# Side-chain changes at a nanobody interface with FliK

Target, the flagellar hook-length control protein FliK from Bacillales (possibly a single domain): MNGVTGATGLSGVTGATGLNGVTGATGLNGATGATGVNGVTGATGVNGVTGATGLNGVTGATGTSATSNSMYASNTSGATIVVLLGGTSVALPNNQILDGFTVDGSNTTFTVPVSGLYYVTYNLNTTASLLSNTRVLLNGSTQIPGSVLSPALAVTQFNNSFMVNLTAGNTLQLQFFGVVGTVVIVGGGATGAAFNIIRLS

Starting binder, a 112-residue nanobody: EVQLVESGGGLVQAGGSLRLSCVASGIDISNDPMAWYRQPPGNERDWVATIDGDTPNYADSVKGRFTVSRDNAKNTLYLQMNSLEPEDTATYYCWDPDSMIWGQGTLVTVSS

The two are predicted to dock like this:
Amino acid sequence: MNGVTGATGLSGVTGATGLNGVTGATGLNGATGATGVNGVTGATGVNGVTGATGLNGVTGATGTSATSNSMYASNTSGATIVVLLGGTSVALPNNQILDGFTVDGSNTTFTVPVSGLYYVTYNLNTTASLLSNTRVLLNGSTQIPGSVLSPALAVTQFNNSFMVNLTAGNTLQLQFFGVVGTVVIVGGGATGAAFNIIRLS
Amino acid sequence: EVQLVESGGGLVQAGGSLRLSCVASGIDISNDPMAWYRQPPGNERDWVATIDGDTPNYADSVKGRFTVSRDNAKNTLYLQMNSLEPEDTATYYCWDPDSMIWGQGTLVTVSS
Repeated sequence: MNGVTGATGLSGVTGATGLNGVTGATGLNGATGATGVNGVTGATGVNGVTGATGLNGVTGATGTSATSNSMYASNTSGATIVVLLGGTSVALPNNQILDGFTVDGSNTTFTVPVSGLYYVTYNLNTTASLLSNTRVLLNGSTQIPGSVLSPALAVTQFNNSFMVNLTAGNTLQLQFFGVVGTVVIVGGGATGAAFNIIRLS
Repeated sequence: EVQLVESGGGLVQAGGSLRLSCVASGIDISNDPMAWYRQPPGNERDWVATIDGDTPNYADSVKGRFTVSRDNAKNTLYLQMNSLEPEDTATYYCWDPDSMIWGQGTLVTVSS
């Protein structure tokens, strides 16, 4: 006769936890040992399964450039401009980069696409010295303060830069004014006129 | 494919009303400034209205008569046109300046 039934084995250990998703299963208890001798230890529980991988994140929104809705236009062909009483707008048909801006068929009038603060530069280069004023017109009739250049002497280069708050749908035109007569801007592939309108905010 | 598709144009008597719709597909216009332009027969495309967020702006010729709005859940831009006049006769276009996409246009004819 051999001894009595051994002691019941120990419970199994808890399974491993997954990273994402469901937790792994807990281990089962061990079996009871044999009679008449010391019992055997129960089997260790199985490890839990790893949790499922999470879903892919949604695609992020497309970013917008800080300078979106800006423009550049030039005149590199040259032009003879008859300046009338009340001024005459400069056509800018060449090298246009219109990021949301729209332009009229005469290439003189640019429509602002988005309200914001704009950094505006222009330059005009004439073939002969000229005593004239230059400006940017808002909505066909209002000169933008700070856009006006009034040289004290005849010059061939007219450069200005300024900032202005604009509203969507506003129009801008670059003009000679303050003289009546003929102006010839540089051409032949060189810049006779350039107009930049860059949205800052 | 990214598209803007206008609808709601037609023939209407002076003093009447129309509502235009512009449905965007392939692009989310919820945060974009959006605009309406119109092209009268034989003329260039003219700005009509812009909406940026909830803020509308109108051409002087349409102020008080036209209302621009949008429904972001439907990805749709609207133009409510009231008190229509014969000079409102044009093809109306939807414009997204951020993506530089035009719609195909919807014709509005206002008869006297």

The site consists mostly of target loops. Initially, the binder's CDR3 lies against target Asn69, Asp99, Gly100, Thr102 and Pro113, while CDR1 touches Val114 and CDR2 touches Thr167 and Ala168. The framework contributes too, with binder Tyr37 meeting target Thr102 and binder Trp47 covering target Thr111, Ala168 and Gly169.

All structures and binding effects described here are computed, not measured. Numbering is sequential along each chain and follows no antibody scheme. Mutations are always in the binder, and each candidate is compared with its parent, the best design up to that point.

## CDR3 and the loops it faces

The first candidate, Met100→Glu, replaces a side chain resting on target Asp99. It is expected to help, and becomes the parent. The binder shifts: its Tyr37 trades a hydrogen bond to target Thr102 for one to the target's Gly100 backbone, and its Trp47 reaches target Pro113. The glutamate itself sits near the like charge of Asp99, so any benefit may come from the repositioning.

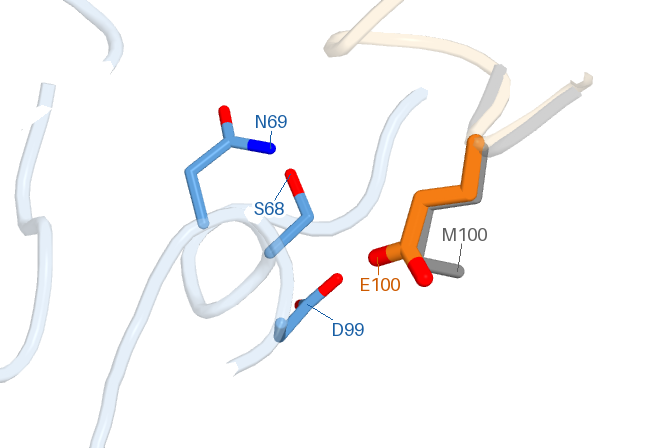
Met100→Glu near target Ser68, Asn69 and Asp99, with the old binder overlaid on the new pose (old side chain gray, new orange, target residues blue). Dashes in these pictures mark polar contacts in a single prediction; the text goes by what most predictions agree on, which may be fewer bonds.

Trp95→Tyr and Pro97→Tyr are tested together. The tryptophan covers target Asn69, Gly100 and Pro113, while the proline touches target Val114 and bonds to Asn69 through its backbone. The pair is expected to hurt badly, and no reliable pose emerges. A smaller ring at 95, crowding at 97, or both could be responsible.

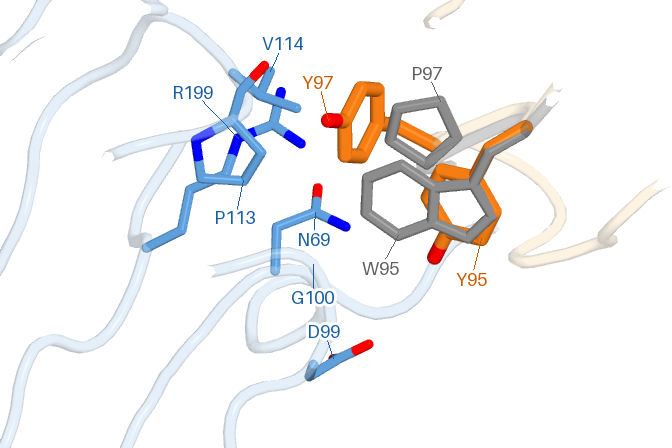
Trp95→Tyr and Pro97→Tyr overlaid on the parent's pose, with target Asn69, Gly100, Pro113 and Val114.

Trp95→Gln removes the same indole ring, while Glu100→Asn removes the charge beside target Asp99. This too is expected to hurt greatly. Gln95 finds no lasting contact and Asn100 only grazes Asp99. Losing the broad aromatic surface is a plausible cause, though the two effects are not separated.

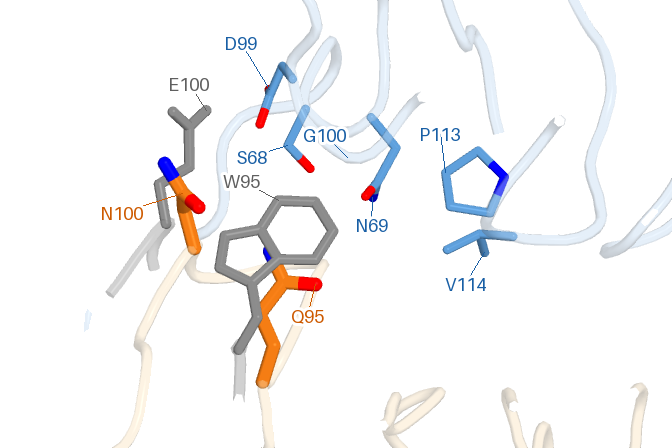
Trp95→Gln and Glu100→Asn with target Asn69, Asp99, Gly100 and Pro113.

The next candidate combines Pro97→Ile, beside target Asn69 and Val114, with Asp98→Gly, where the aspartate touches target Thr64 and forms a salt bridge with target Arg199. The change is expected to hurt severely, and the binder cannot be placed with confidence. Replacing proline and adding a neighboring glycine may loosen the loop, and isoleucine may fit poorly.

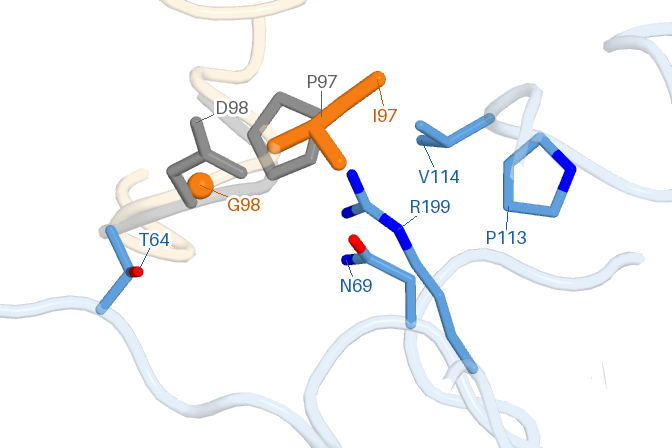
Pro97→Ile and Asp98→Gly overlaid on the parent's pose, with target Thr64, Asn69, Val114 and Arg199.

## CDR1 and CDR2 around target Val114 and Ala168

Pro33→Thr alters a contact with target Val114, and Glu100→Tyr replaces the acid near target Asp99. Together they are expected to hurt. Thr33 still meets Val114, and Tyr100 lies on target Ser68 and Asp99. However, binder Trp47 loses target Pro113 and binder Trp95 loses target Asn69, which may outweigh the tyrosine's packing.

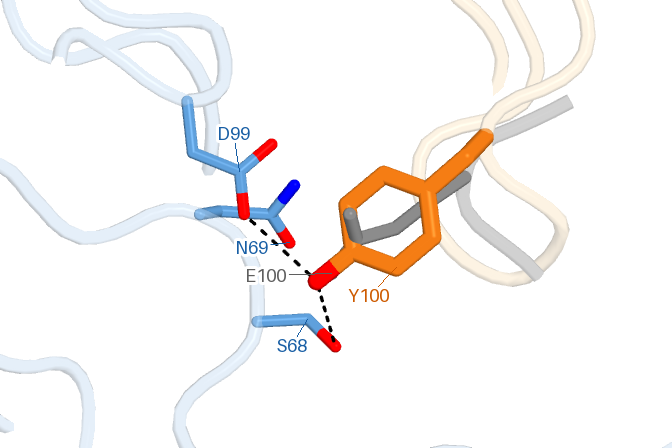
Glu100→Tyr with target Ser68, Asn69 and Asp99.

Thr50→Val is paired with Asp98→Glu. The threonine hydrogen-bonds to the backbone of target Pro113 and touches target Ala168; the aspartate meets target Thr64 and Arg199. Although conservative, the mutations are expected to hurt heavily and leave the pose uncertain. Valine has threonine's shape without its hydroxyl, so a lost hydrogen bond is one possible reason.

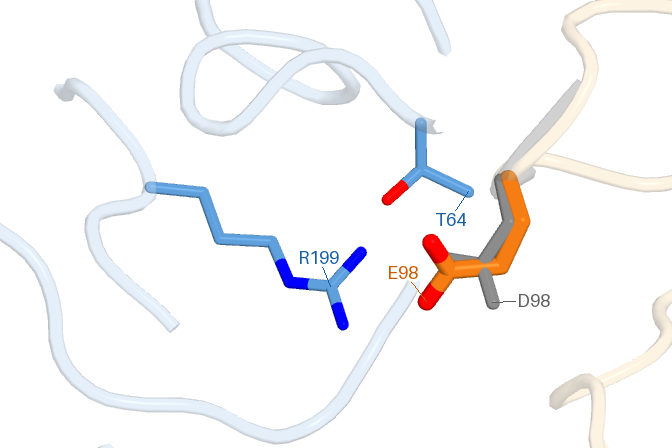
Asp98→Glu overlaid on the parent's pose, with target Thr64 and Arg199.

Thr50→Arg changes that same contact with target Pro113 and Ala168, and Glu100→Asp shortens the acid near target Asp99. This candidate is expected to hurt a great deal, with no dependable model of the complex. A long, charged arginine may not fit where threonine lies close to the target backbone.

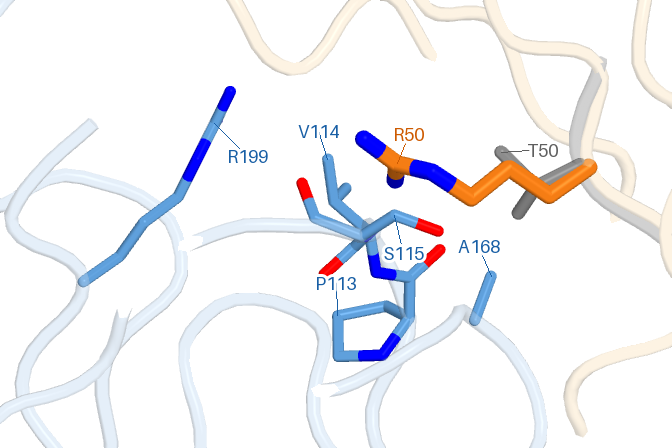
Thr50→Arg overlaid on the parent's pose, with target Pro113, Val114, Ser115 and Ala168.

Pro33→Tyr, at the contact with target Val114, is also tried with Glu100→Asp beside target Asp99. The pair is expected to hurt sharply, and the binder again lacks a convincing placement. Tyrosine's bulk may be the obstacle, but no contacts are available to show it.

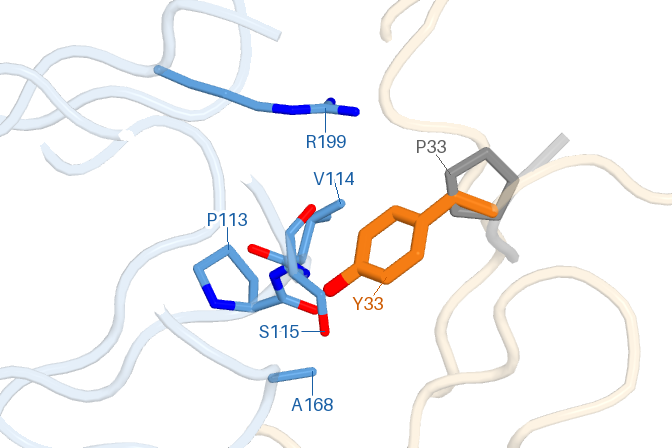
Pro33→Tyr overlaid on the parent's pose, with target Pro113, Val114 and Ser115.

Asp52→Glu lengthens a residue with no stable target contact, and Asn57→Phe replaces one that touches target Ala168. The combination is expected to help and is carried forward. In a shifted pose, Glu52 lies against target Ser115 and hydrogen-bonds to its side chain and backbone, while Phe57 rests on Ala168. Extra reach and a larger nonpolar surface could both contribute. Meanwhile, binder Trp47 leaves target Pro113, and binder Asp98 loses its salt bridge to target Arg199.

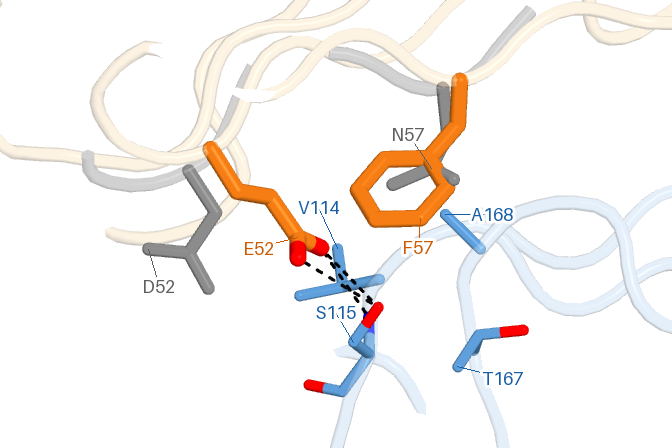
Asp52→Glu and Asn57→Phe with target Val114, Ser115, Thr167 and Ala168.

## The span from target Asp99 to Val114

Pro33→Phe, beside target Val114, accompanies Trp95→Tyr, where the tryptophan now covers target Asn69, Asp99, Gly100 and Pro113. The candidate is expected to hurt considerably. The pose moves, Phe33 keeps the Val114 contact, and binder Asp98 regains its salt bridge. Tyr95 hydrogen-bonds to Asn69 but lacks the tryptophan's packing, which polar interactions apparently do not replace.

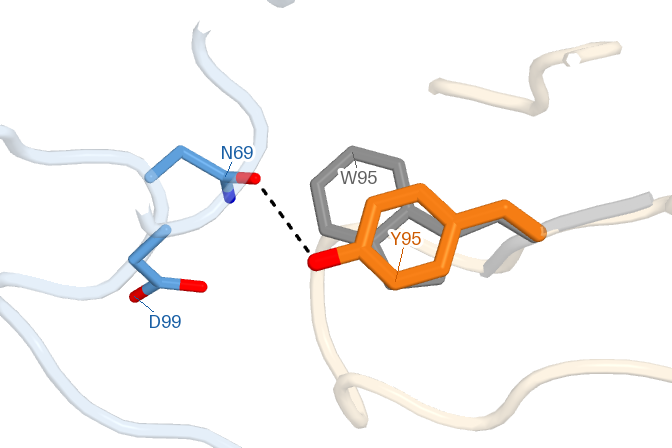
Trp95→Tyr near target Asn69 and Asp99, with the old binder overlaid on the new pose.

Glu100→Asp is next tested alone, at a position touching target Ser68 and close to target Asp99. It is expected to make little difference, and the parent is retained. Aspartate keeps the same neighbors. A shift brings binder Trp47, Phe57 and Pro97 to target Pro113, Thr167 and Ser68, respectively, with no net benefit. This tolerance casts suspicion on Arg50 and Tyr33 in the earlier pairs, although their parent was different.

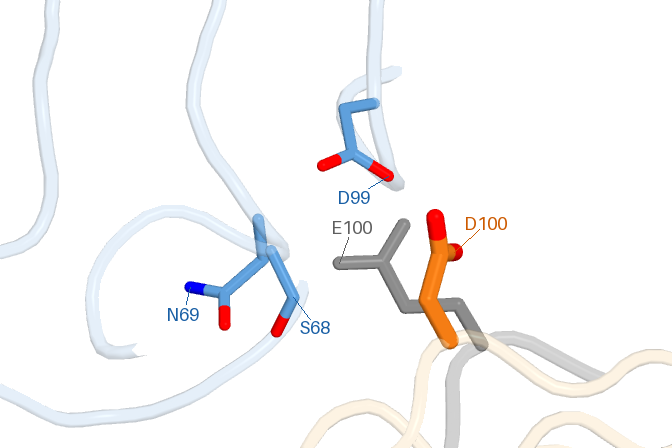
Glu100→Asp with target Ser68, Asn69 and Asp99.

Pro33→Trp enlarges the residue on target Val114, while Trp95→Asn shrinks the one over target Gly100 and Pro113. The exchange is expected to hurt greatly. Asn95 makes no persistent contact, and Trp33 extends to target Ser115 as binder Glu52 loses its hold there, suggesting competition for space. Gains elsewhere in the shifted pose, including the salt bridge to target Arg199, seem insufficient to compensate.

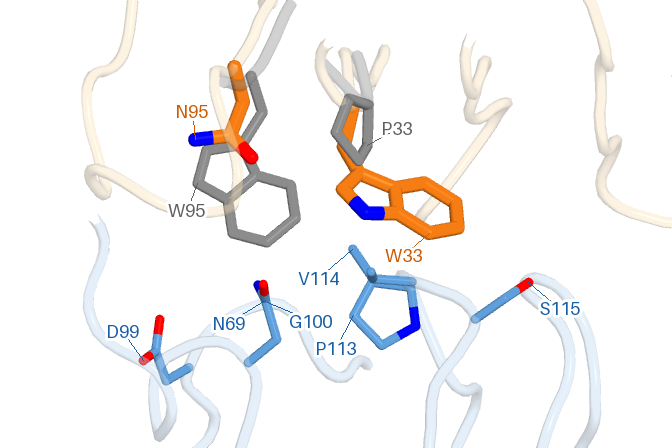
Pro33→Trp and Trp95→Asn with target Asn69, Gly100, Pro113, Val114 and Ser115.

## CDR2 beside target Pro113 and Ser115

Glu52→Tyr replaces the hydrogen-bonding partner of target Ser115. By itself it is expected to hurt severely, and no trustworthy pose is found. A rigid phenol probably cannot reproduce the bonds of a flexible carboxylate and may be too bulky here.

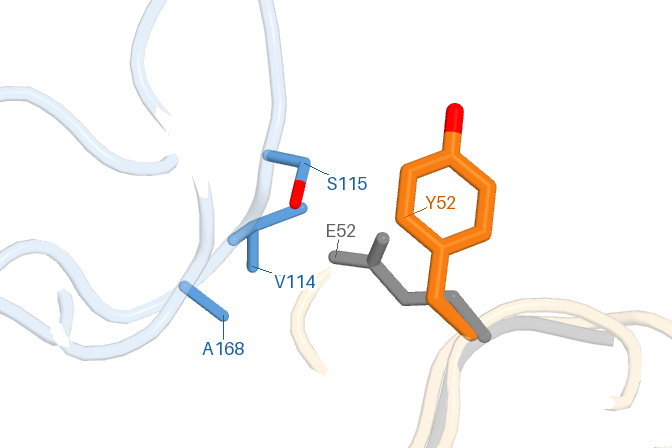
Glu52→Tyr overlaid on the parent's pose, with target Val114, Ser115 and Ala168.

Thr50→Tyr changes the contact with target Pro113 and Ala168, while Asp98→Tyr replaces a residue that now only brushes target Thr64. The two are expected to hurt badly, leaving the binder's position unresolved. Crowding at position 50 would agree with the arginine result, though Tyr98 may share responsibility.

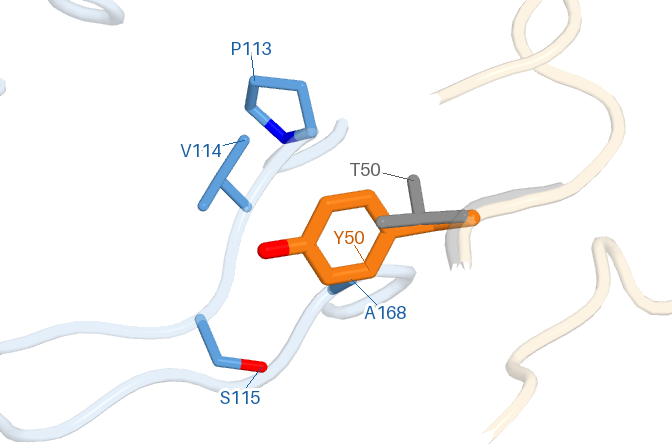
Thr50→Tyr overlaid on the parent's pose, with target Pro113, Val114, Ser115 and Ala168.

## Contacts near target Asn69 and Ala168

Pro97→Arg alters the residue that touches target Val114 and bonds through its backbone to target Asn69. This single mutation is expected to hurt strongly. Arginine contacts both residues but loses the backbone bond and approaches the positive charge of target Arg199. As the pose shifts, binder Trp95 gains Val114 and binder Pro33 loses it. Both size and repulsion are likely costs.

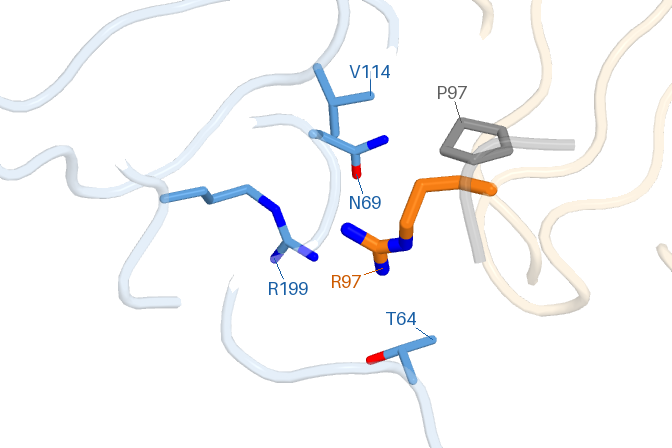
Pro97→Arg with target Thr64, Asn69, Val114 and Arg199.

Phe57→Gly removes the ring on target Ala168, and Glu100→Asp shortens the acid beside target Ser68 and Asp99. The pair is expected to hurt a great deal. The binder shifts, Gly57 has no lasting contact, and Asp100 stays near Asp99 without packing against Ser68. Because Glu100→Asp alone is neutral in this parent, the loss points to Gly57, probably through missing packing or added flexibility.

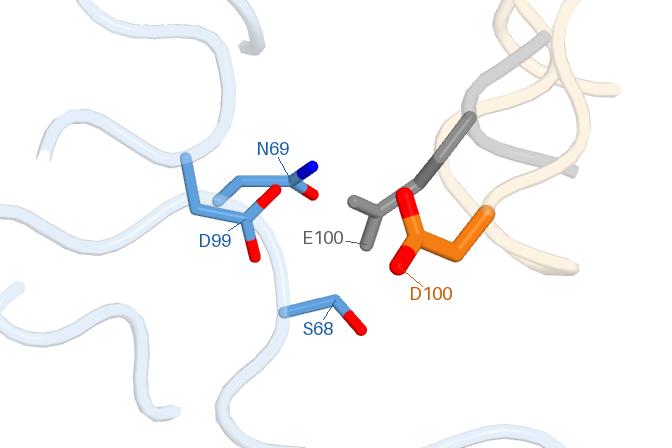
Glu100→Asp with target Ser68, Asn69 and Asp99.

Asn31→Asp changes a residue with no consistent target contact, and Pro97→Ala trims the one beside target Asn69 and Val114. These mutations are expected to help, and both pass into the new parent. Asp31 remains out of contact, while Ala97 keeps the backbone bond to Asn69 but no longer packs against Val114. In the adjusted pose, binder Trp95 reaches Val114 and binder Phe57 adds target Thr167. Alanine may let the surfaces settle closer, though a contribution from Asp31 cannot be excluded.

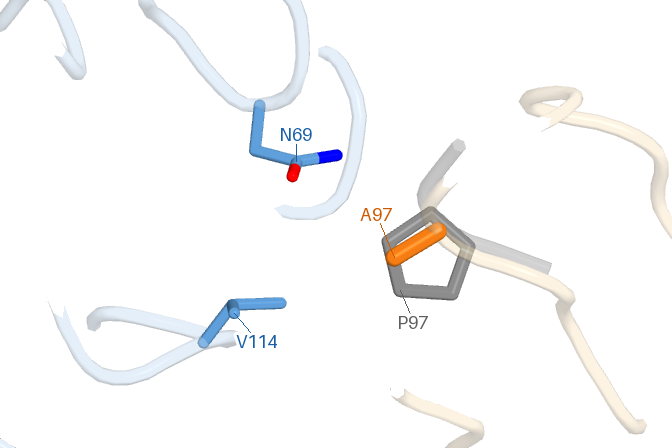
Pro97→Ala near target Asn69 and Val114, with the old binder overlaid on the new pose.

Asp98→Glu lengthens the residue on target Thr64, and Glu100→Lys reverses a charge that hydrogen-bonds to target Ser68 near target Asp99. The pair is expected to leave binding about unchanged and is not adopted. Glu98 only skims target Thr64, Ser68 and Arg199. Lys100 packs against Ser68 and forms a salt bridge with Asp99, a gain perhaps offset by the lost hydrogen bond or the looser contact at 98.

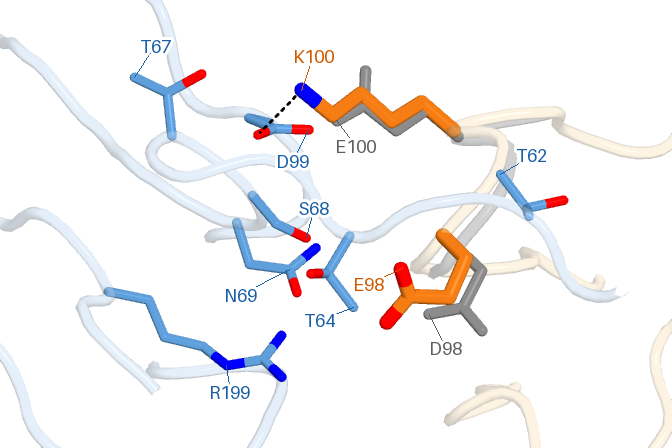
Asp98→Glu and Glu100→Lys with target Thr64, Ser68, Asp99 and Arg199.

## The resulting design

The best design overall carries Asn31→Asp, Asp52→Glu, Asn57→Phe, Pro97→Ala and Met100→Glu. Its interface is modelled with confidence, and it is predicted to bind far better than the starting nanobody.

Final sequence: EVQLVESGGGLVQAGGSLRLSCVASGIDISDDPMAWYRQPPGNERDWVATIEGDTPFYADSVKGRFTVSRDNAKNTLYLQMNSLEPEDTATYYCWDADSEIWGQGTLVTVSS

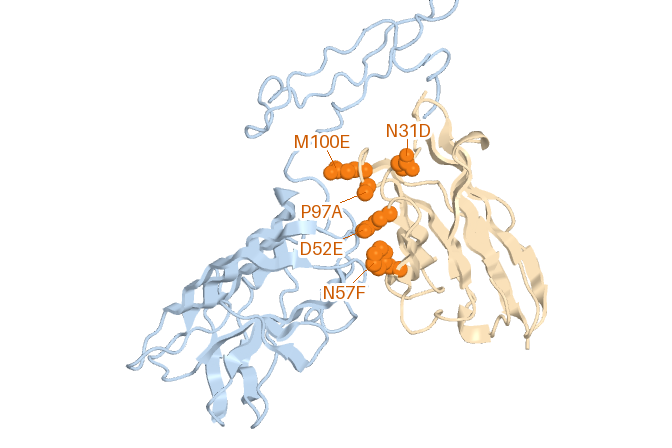
The final complex, with the target pale blue, the binder pale orange and side chains that differ from the start as orange spheres.

## What the target favors

The predictions favor broad aromatic surfaces at binder Trp95, over target Asn69, Gly100, Pro113 and Val114, and at binder Phe57, against target Thr167 and Ala168. Every candidate replacing Trp95 fares much worse, although each carries a second mutation. Binder Tyr37 and Trp47, never varied, supply framework contacts around target Gly100 and Ala168.

The favored polar contacts engage the target's backbone and small polar side chains: binder Glu52 with target Ser115, binder Thr50 with the backbone of target Pro113, and the backbone of binder Ala97 with target Asn69. Compact residues appear preferable at binder positions 33, 50 and 97, with proline, threonine and alanine the best choices seen. The predictions discourage aromatic bulk at those positions and at 52, arginine at 50 or 97, and glycine at 57.

Charge pairing is a weaker guide. Binder position 100 accepts either acid beside target Asp99, and lysine, tested with Glu98, offers no predicted advantage. A salt bridge from binder Asp98 to target Arg199 appears dispensable and is not worth trading for the aromatic packing or the bonds to Ser115.